Design review of a minibinder against RecX

The target was the regulatory protein RecX from a Gammaproteobacteria bacterium, a member of a family known for regulating the recombination protein RecA. The sequence used may represent a single domain.

Target sequence: MLSAKSVAVRLLSRREHSASEVRDKLLSRDFEEAEIAQAIAQLIAGDWLSDERFAEAYIRMRQLKGFGPIRIRIELNERGVEERIIDVYLQASDESWQETLKQQYRKKYKGKAIDDYNDKAKRIRFLQYRGFSLDAVFRVVV

The site was a mostly helical surface, rich in lysine and arginine, with aromatic side chains among the charges. The binder was a miniprotein of 91 residues.

Starting binder sequence: MGLSPEERRRFAEEFVRIENQGFDPEDEEDSRESRRVFAELAREYGVAPAFISAEEFEEILENPDLFEEFLWSLEEEFSEELLEVLRELAQ

The two are predicted to dock like this:
Amino acid sequence: MLSAKSVAVRLLSRREHSASEVRDKLLSRDFEEAEIAQAIAQLIAGDWLSDERFAEAYIRMRQLKGFGPIRIRIELNERGVEERIIDVYLQASDESWQETLKQQYRKKYKGKAIDDYNDKAKRIRFLQYRGFSLDAVFRVVV
Amino acid sequence: MGLSPEERRRFAEEFVRIENQGFDPEDEEDSRESRRVFAELAREYGVAPAFISAEEFEEILENPDLFEEFLWSLEEEFSEELLEVLRELAQ
Repeated sequence: MLSAKSVAVRLLSRREHSASEVRDKLLSRDFEEAEIAQAIAQLIAGDWLSDERFAEAYIRMRQLKGFGPIRIRIELNERGVEERIIDVYLQASDESWQETLKQQYRKKYKGKAIDDYNDKAKRIRFLQYRGFSLDAVFRVVV
Repeated sequence: MGLSPEERRRFAEEFVRIENQGFDPEDEEDSRESRRVFAELAREYGVAPAFISAEEFEEILENPDLFEEFLWSLEEEFSEELLEVLRELAQ
């Protein structure tokens, strides 16, 4: 029988996790909450588990997938990362976000002309859902 | 064949919930499970292309590029409802 800690170490060996993600995965495997809490505390103390490293890696991965900063902040909050940590690693004013948006738009629409105003509105909403501000999206959907 | 506004909203809520489940995209088993769960949602609401056989749909699940295009079509179609759900989560 594997311990909660050994299961968590296996998860962390594959990628960074937030403490909340580890807790949820251990709960889904029916470990007792006391054992989970002890495992998490040990892994933090040993620097195996870090919300900071998770946030940095998560932001990089999601940006590469074409997501914008508004969406990524929501996702990090849902995964239990404190706003203070998110603010350090999520630099929404960075010019790279506009490049990410342009690449996502080109990939999805492949240079097709906008059919009508309903098509334009759908494109704008799609990119907003990807997490980009309306101001950024208006500069691309022309 | 259109969904009611209530059905569209429920679909969007479920769609966002699946996206937030924390599937590991680098884990092959999680990635395939994620695709299966999205596909089951689309079939439940009848929003998968109506004339695609179960065999053709399995082909999409096994091809990440085709599956990505499938998801983007759903995100565009339900963009209004999805954006509403996302905004509520941001509060």

All structures and binding effects described here were predicted by computation, and none was measured in a laboratory.

In the starting design, the binder's helix 4 lay against target residues including Lys107, Lys108, Tyr109, Arg125, Phe126 and Tyr129. Helix 1 and the following loop reached target Arg14, Arg15, Met61, Arg71 and Tyr129. Every change below was made to the binder, and each mutant was built from and compared with the best design so far.

1. The first mutant changed Asn20 to Glu, Glu26 to Met, Glu77 to Asp and Leu86 to Tyr, and was expected to come out behind the starting design. In helix 1, Glu20 put a negative charge near target Glu78, a plausible penalty. Met26 in the loop gained packing against target Arg15, Phe54, Ala57 and Tyr58. In helix 4, Asp77 kept the salt bridge to target Lys122 and Tyr86 still met target Ile74 and Tyr129, but binder Ala90 lost contact with Ile74. None of the changes was kept.

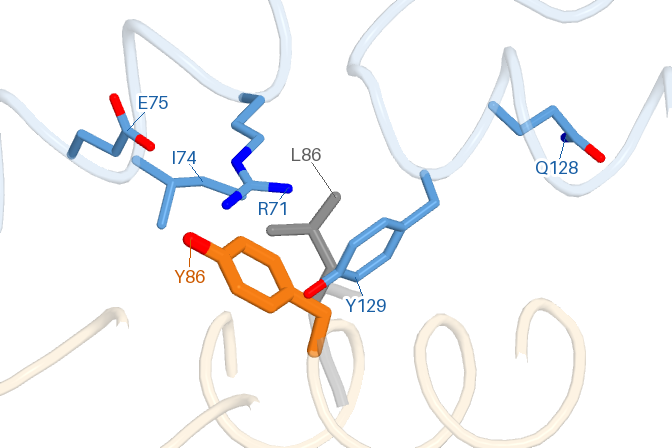
Leu86 to Tyr, with the old side chain in gray, the new one in orange, and target Arg71, Ile74, Glu75, Gln128 and Tyr129 in blue. In every panel, a dashed line is a polar contact in that particular model; the text follows the consensus of the predictions, so the two can differ.

2. With Glu75 changed to Ile, predicted affinity went up. This helix 4 glutamate had rested against target Phe126 and Tyr129 while forming a salt bridge with Arg130. Isoleucine gave up the bridge and kept the aromatic contacts, suggesting that a nonpolar side chain suited this patch better than a charged one. Binder Glu19 and Leu83 also gained packing against target Tyr129, as did binder Trp72 against target Gln104. This mutant became the best design so far.

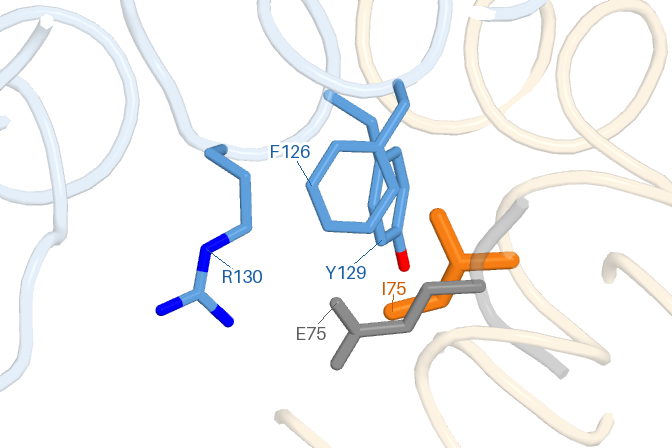
Glu75 to Ile beside target Phe126, Tyr129 and Arg130.

3. After a change of Glu76 to Trp, the binder was predicted to hold the target far more loosely. Glu76, in helix 4, had hydrogen-bonded to target Tyr109 and lain against Lys122, despite the nearby negative charge of target Asp119. The mutant could not be placed reliably, so its contacts were unknown. The bulky indole may have been unable to fit there or to replace the carboxylate as a hydrogen-bond acceptor.

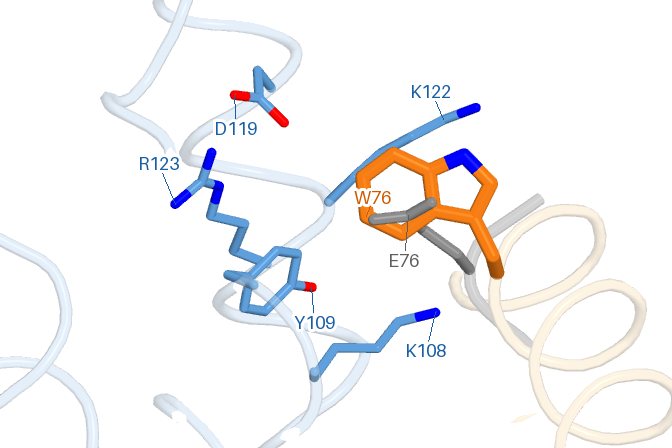
Glu76 to Trp among target Lys108, Tyr109, Asp119, Lys122 and Arg123.

4. For Ser73 to Asp, modelled affinity was essentially unaltered. The helix 4 serine had only grazed target Lys108, whereas aspartate formed a salt bridge with it. Surface ion pairs often gain little over the interactions with water that they replace, which may explain the result. Ser73 stayed in the best design so far.

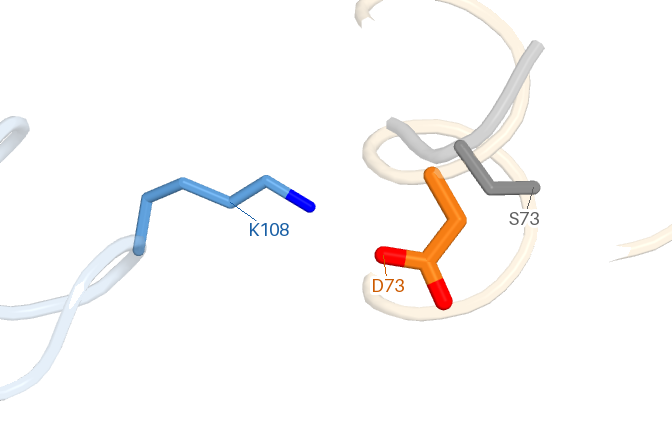
Ser73 to Asp next to target Lys108.

5. The computed effect of Glu76 to Arg was strongly negative for binding. The binder shifted, and Arg76 paired with target Glu16, close to the like charge of target Arg53, instead of bonding to Tyr109. The salt bridges from binder Glu68 and Glu69 to target Lys107 and Lys110 disappeared. Although target Asp119 lay near the original position, the surrounding lysines probably made it a poor place for a positive charge.

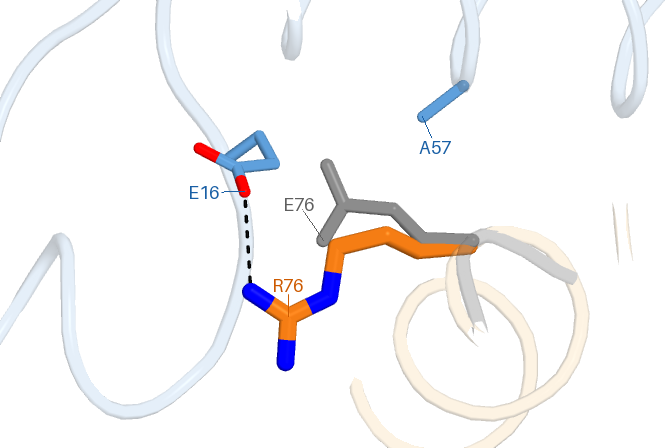
Glu76 to Arg near target Glu16 and Ala57, with the old binder superimposed on the new pose.

6. A mutant combining Gly22 to Ala, Phe23 to Val, Glu80 to Asp and Leu83 to Arg was expected to fall far behind the best design so far. Ala22 and Val23 in helix 1 made only glancing contacts, and Asp80 in helix 4 preserved the salt bridge to target Arg125. Leu83 had covered target Arg125, Gln128 and Tyr129, but arginine there met only Arg125. That loss may have contributed, and new hydrogen bonds from binder Asn20 did not rescue the combination.

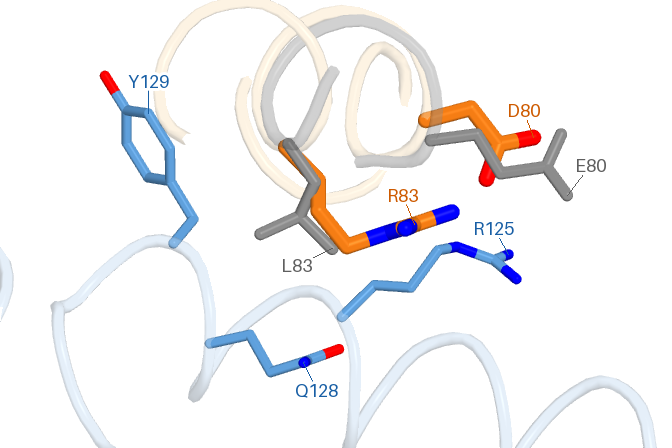
Leu83 to Arg and Glu80 to Asp beside target Arg125, Gln128 and Tyr129.

7. Under Ser73 to His, Ser79 to Gln, Leu82 to Val and Leu83 to Thr, all in helix 4, predicted affinity dropped sharply. Ser79 had hydrogen-bonded to target Arg125, and both leucines had pressed against target Tyr129. Shortening them could have weakened that nonpolar cluster, but no dependable structure emerged to show which change mattered.

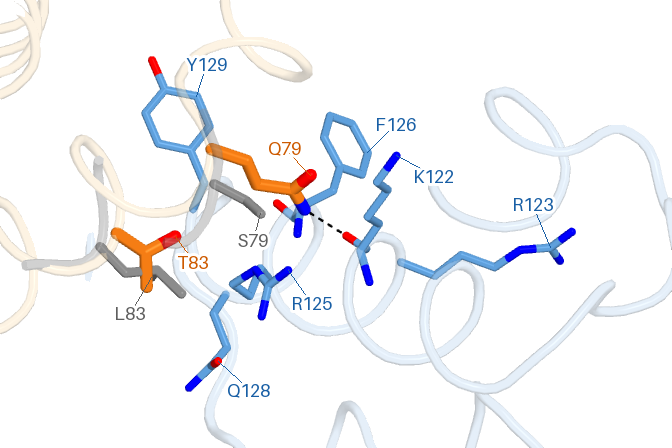
Ser79 to Gln and Leu83 to Thr near target Lys122, Arg125, Phe126, Gln128 and Tyr129.

8. With Glu26 to Asp, Trp72 to Phe, Glu76 to Arg and Leu82 to Ala, binding was predicted to be much looser. The binder's placement was uncertain. Beforehand, Trp72 had spanned target Gln104, Lys107, Lys108, Phe126 and Arg130, Leu82 had touched target Tyr129, and Glu26 had made little contact. Arg76 had been very damaging alone and could account for the outcome, so little could be inferred about the other changes.

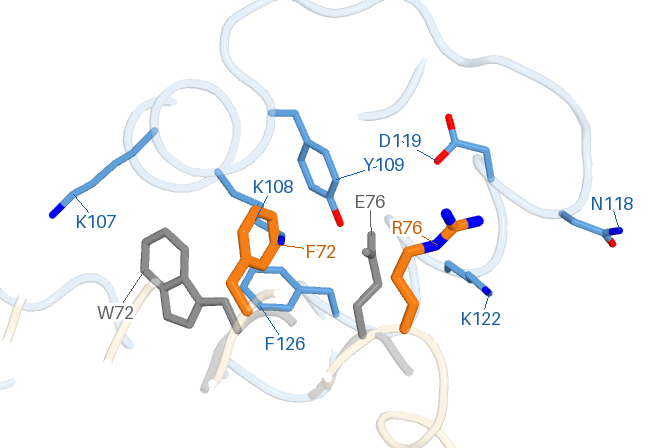
Trp72 to Phe and Glu76 to Arg, overlaid on the earlier pose near target Lys107, Lys108, Tyr109, Asp119, Lys122 and Phe126.

9. For Pro25 to Gly, Trp72 to Phe, Ser73 to Asp and Ser79 to Gly together, modelled affinity improved. Phe72 kept the tryptophan's contacts except target Gln104, and Asp73 bridged to target Lys108. Gly25 gave up the loop's contact with target Met61, and Gly79 lost the hydrogen bond to target Arg125. In helix 1, Asn20 gained hydrogen bonds to target Arg71 and Arg79, and Phe23 gained contact with target Arg15. A more flexible loop may have let that helix settle, but no single change could be credited, and Asp73 alone had been neutral. All four were carried forward with Ile75 in the new best design so far.

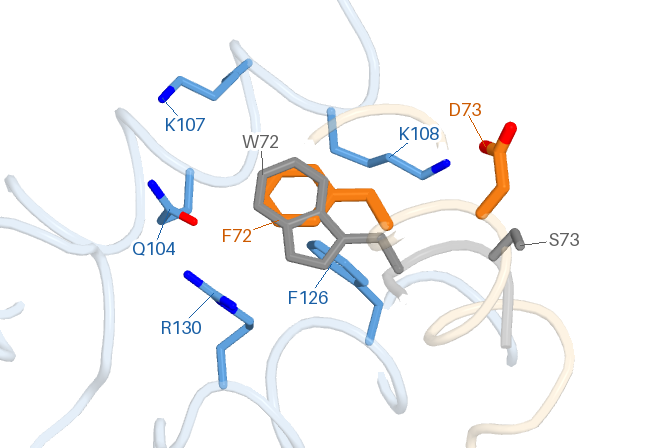
Trp72 to Phe and Ser73 to Asp beside target Gln104, Lys107, Lys108, Phe126 and Arg130.

10. The computed outcome of Phe23 to Arg, Asp24 to Glu, Ile75 to Arg and Leu83 to Arg was strongly unfavorable for binding. Phe23 had nestled against target Arg15, Phe54, Tyr58 and Met61, Asp24 had paired with target Arg15 and Lys25, and Ile75 and Leu83 had both met target Tyr129. No reliable complex was found. Replacing hydrophobic side chains with arginines probably spoiled the packing while adding repulsion from a basic surface.

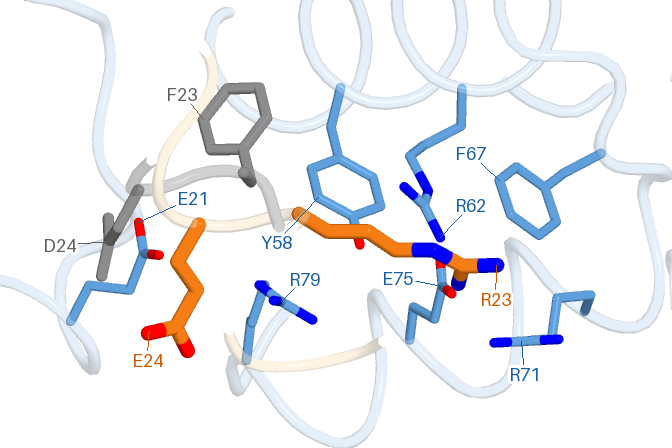
Phe23 to Arg and Asp24 to Glu, overlaid on the earlier pose near target Glu21, Tyr58, Arg62, Arg71 and Arg79.

11. Ile60 to Leu was expected to come out level with the best design so far. Neither side chain at this helix 3 position made a lasting contact with the target, consistent with a conservative swap away from the interface. Ile60 was retained.

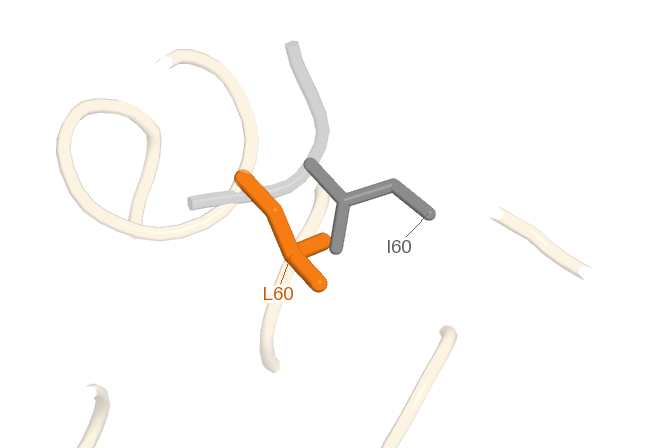
Ile60 to Leu, with no target residue near enough to be drawn.

12. Under Asp24 to Pro, Glu68 to Arg, Ile75 to Gln and Leu83 to Met, predicted affinity went down. Pro24 exchanged salt bridges to target Arg15 and Lys25 for packing against Met61 and Arg62. Arg68 faced target Lys107 with a like charge where there had been an ion pair, and Met83 lost contact with target Arg125. Gln75 kept the aromatic contacts and hydrogen-bonded to target Arg130, but returned a polar group to that patch. The lost salt bridges were a plausible cause, though not an isolated one.

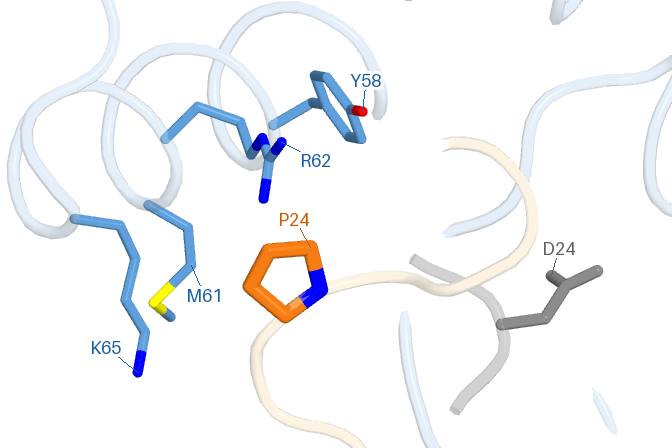
Asp24 to Pro near target Tyr58, Met61, Arg62 and Lys65, with the old binder superimposed on the new pose.

13. A binder carrying Glu26 to Gly, Glu68 to Tyr, Phe72 to Trp and Leu86 to Glu was predicted to bind far more loosely. Its contacts could not be established. Glu26 had scarcely touched the target, and Trp72 had been accommodated in earlier designs. The likelier causes were removing the charge that paired Glu68 with target Lys107 and adding a charge where Leu86 had lain against target Arg71, Ile74 and Tyr129.

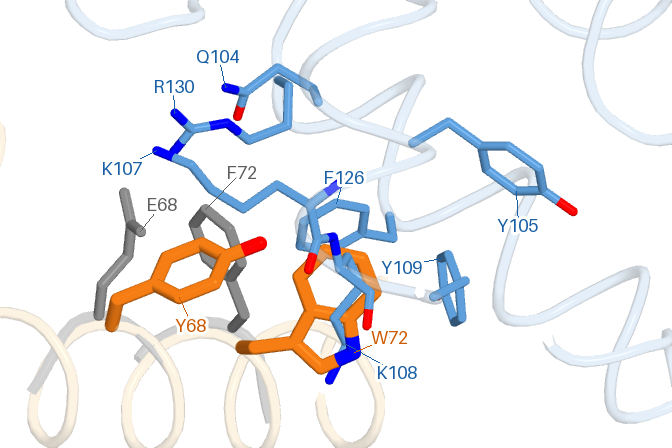
Phe72 to Trp and Glu68 to Tyr, overlaid on the earlier pose near target Gln104, Lys107, Lys108, Phe126 and Arg130.

14. For Val16 to Gly, Phe23 to Asp, Glu80 to Gln and Leu83 to Thr, modelled affinity was severely compromised. Val16 and Leu83 had contacted target Tyr129, Phe23 had occupied the patch around target Phe54 and Tyr58, and Glu80 had paired with target Arg125. The mutant had no trustworthy bound structure, but stripping nonpolar surface from both interface helices was a likely cost. Glycine may also have destabilized helix 1.

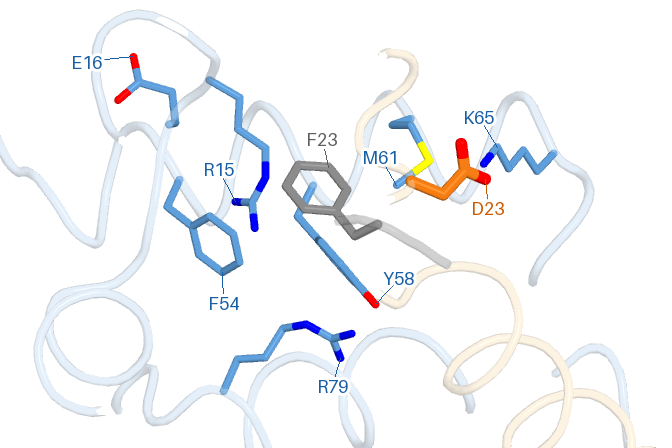
Phe23 to Asp, overlaid on the earlier pose near target Arg15, Glu16, Phe54, Tyr58 and Met61.

15. Together, Phe72 to Tyr, Glu76 to Gln, Glu80 to Gly and Arg87 to Ala had a large negative effect on computed binding. Tyr72 formed a hydrogen bond to target Tyr109, while Gln76 lost its own and touched only target Lys122. Gly80 gave up the salt bridge to target Arg125, and Ala87 lost a faint contact with target Gln128. Binder Glu68 and Glu69 also lost their bridges, suggesting that charge pairing had weakened along much of helix 4.

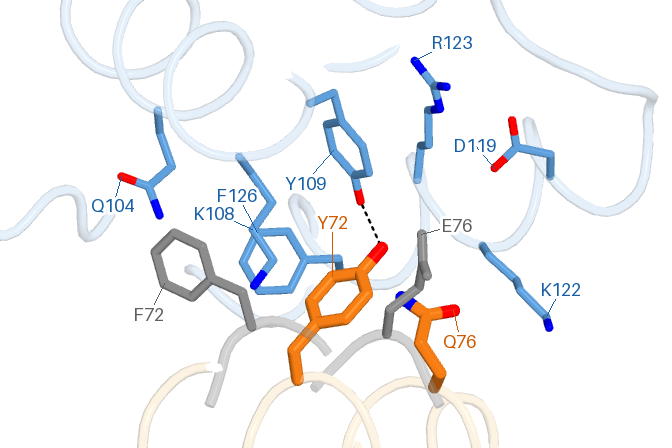
Phe72 to Tyr and Glu76 to Gln among target Lys108, Tyr109, Asp119, Lys122 and Phe126.

16. Glu76 to Trp, now made in the design containing Phe72 and Asp73, was expected to finish far behind the best design so far. The glutamate had sat against target Lys108, Tyr109 and Lys122, hydrogen-bonding to the tyrosine. As in mutant 3, the binder could not be positioned with confidence. The smaller ring at neighboring binder position 72 apparently did not make tryptophan acceptable here.

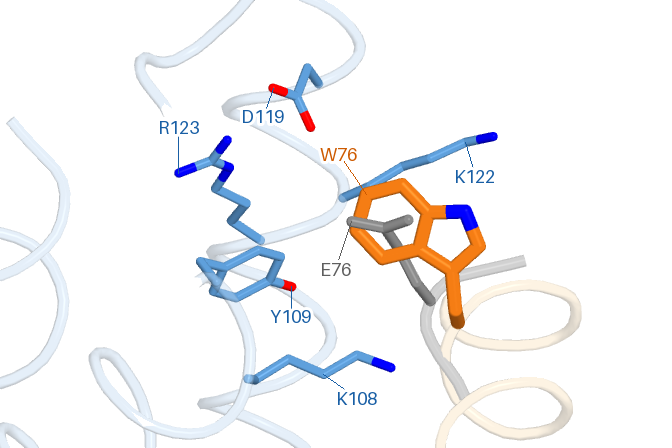
Glu76 to Trp beside target Lys108, Tyr109, Asp119, Lys122 and Arg123.

17. With Glu19 to Arg, Phe72 to Thr, Asp73 to Arg and Ile75 to Ala, predicted affinity fell steeply. Glu19 had bridged to target Arg71 and Arg130 and hydrogen-bonded to Tyr129, while Asp73 had paired with target Lys108. The new contacts were unresolved. The charge reversals probably turned attraction into repulsion, and the smaller Thr72 and Ala75 would have covered less of target Phe126.

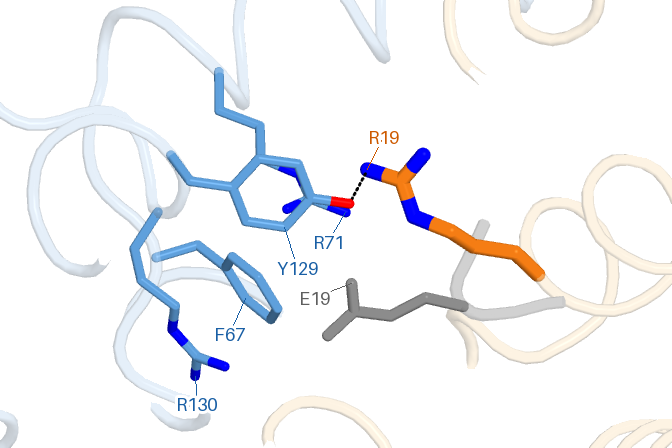
Glu19 to Arg among target Phe67, Arg71, Tyr129 and Arg130.

18. After Asp24 to Val, Asp73 to Asn, Glu76 to Ile and Ala90 to Lys, the binder was predicted to grip the target much more weakly. Val24 had a backbone hydrogen bond to target Arg15 in place of its salt bridges, and Asn73 no longer engaged target Lys108. Ile76 met target Lys122 and Phe126 but could not hydrogen-bond to Tyr109. Binder Phe23 also lost its packing against target Arg15, Phe54 and Tyr58. These losses apparently outweighed gains such as the contact between Lys90 and target Ile70.

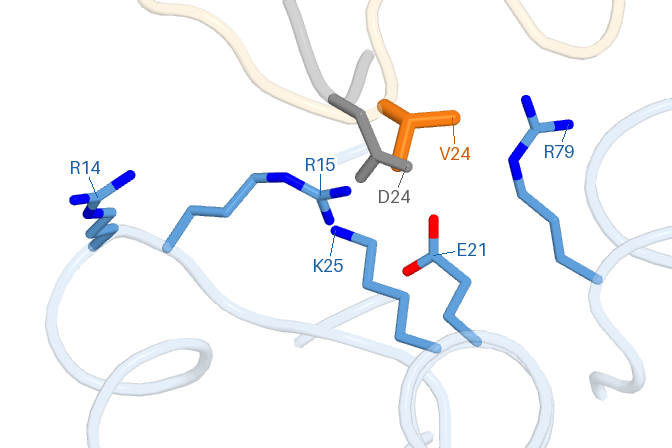
Asp24 to Val near target Arg14, Arg15, Glu21, Lys25 and Arg79.

The best design overall was mutant 9, which had a confidently modelled interface and was predicted to bind better than the starting design. It carried Pro25 to Gly, Trp72 to Phe, Ser73 to Asp, Glu75 to Ile and Ser79 to Gly.

Final binder sequence: MGLSPEERRRFAEEFVRIENQGFDGEDEEDSRESRRVFAELAREYGVAPAFISAEEFEEILENPDLFEEFLFDLIEEFGEELLEVLRELAQ

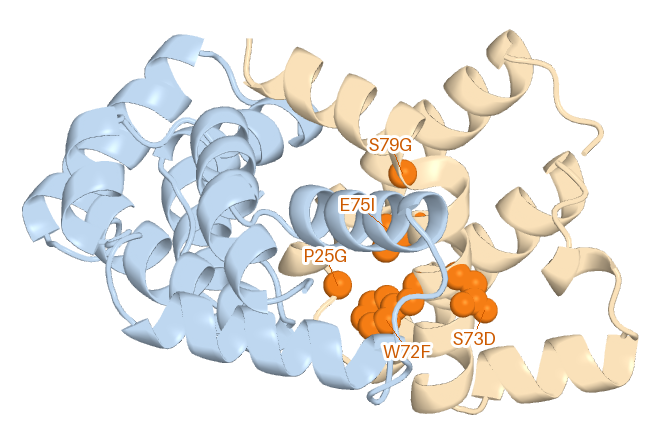
The final complex, with the target in pale blue, the binder in pale orange, and side chains that differ from the start as orange spheres.

The predictions favored a nonpolar center on the binder, covering target Phe126 and Tyr129 and extending toward Ile74. Binder Val16, Phe72, Ile75, Leu82, Leu83 and Leu86 supplied it, and Ile75 was the only change to improve predicted binding alone. Binder Phe23 covered a second patch at target Phe54, Tyr58 and Met61. Mutants with small or polar replacements at these positions fared worse, although that evidence came from combined changes.

Around this center, the predictions favored acidic binder residues facing basic target residues: Glu19 with Arg71 and Arg130, Asp24 with Arg15 and Lys25, Glu68 with Lys107, Glu69 with Lys110, and Glu80 with Arg125. An extra bridge from binder Asp73 made little difference by itself. The clearest preference was for glutamate at binder position 76, hydrogen-bonded to target Tyr109, since every mutant that replaced it was predicted to be far worse. The predictions argued against bulk or positive charge at that position, against turning the acidic residues basic, and against trading the nonpolar center for charged side chains.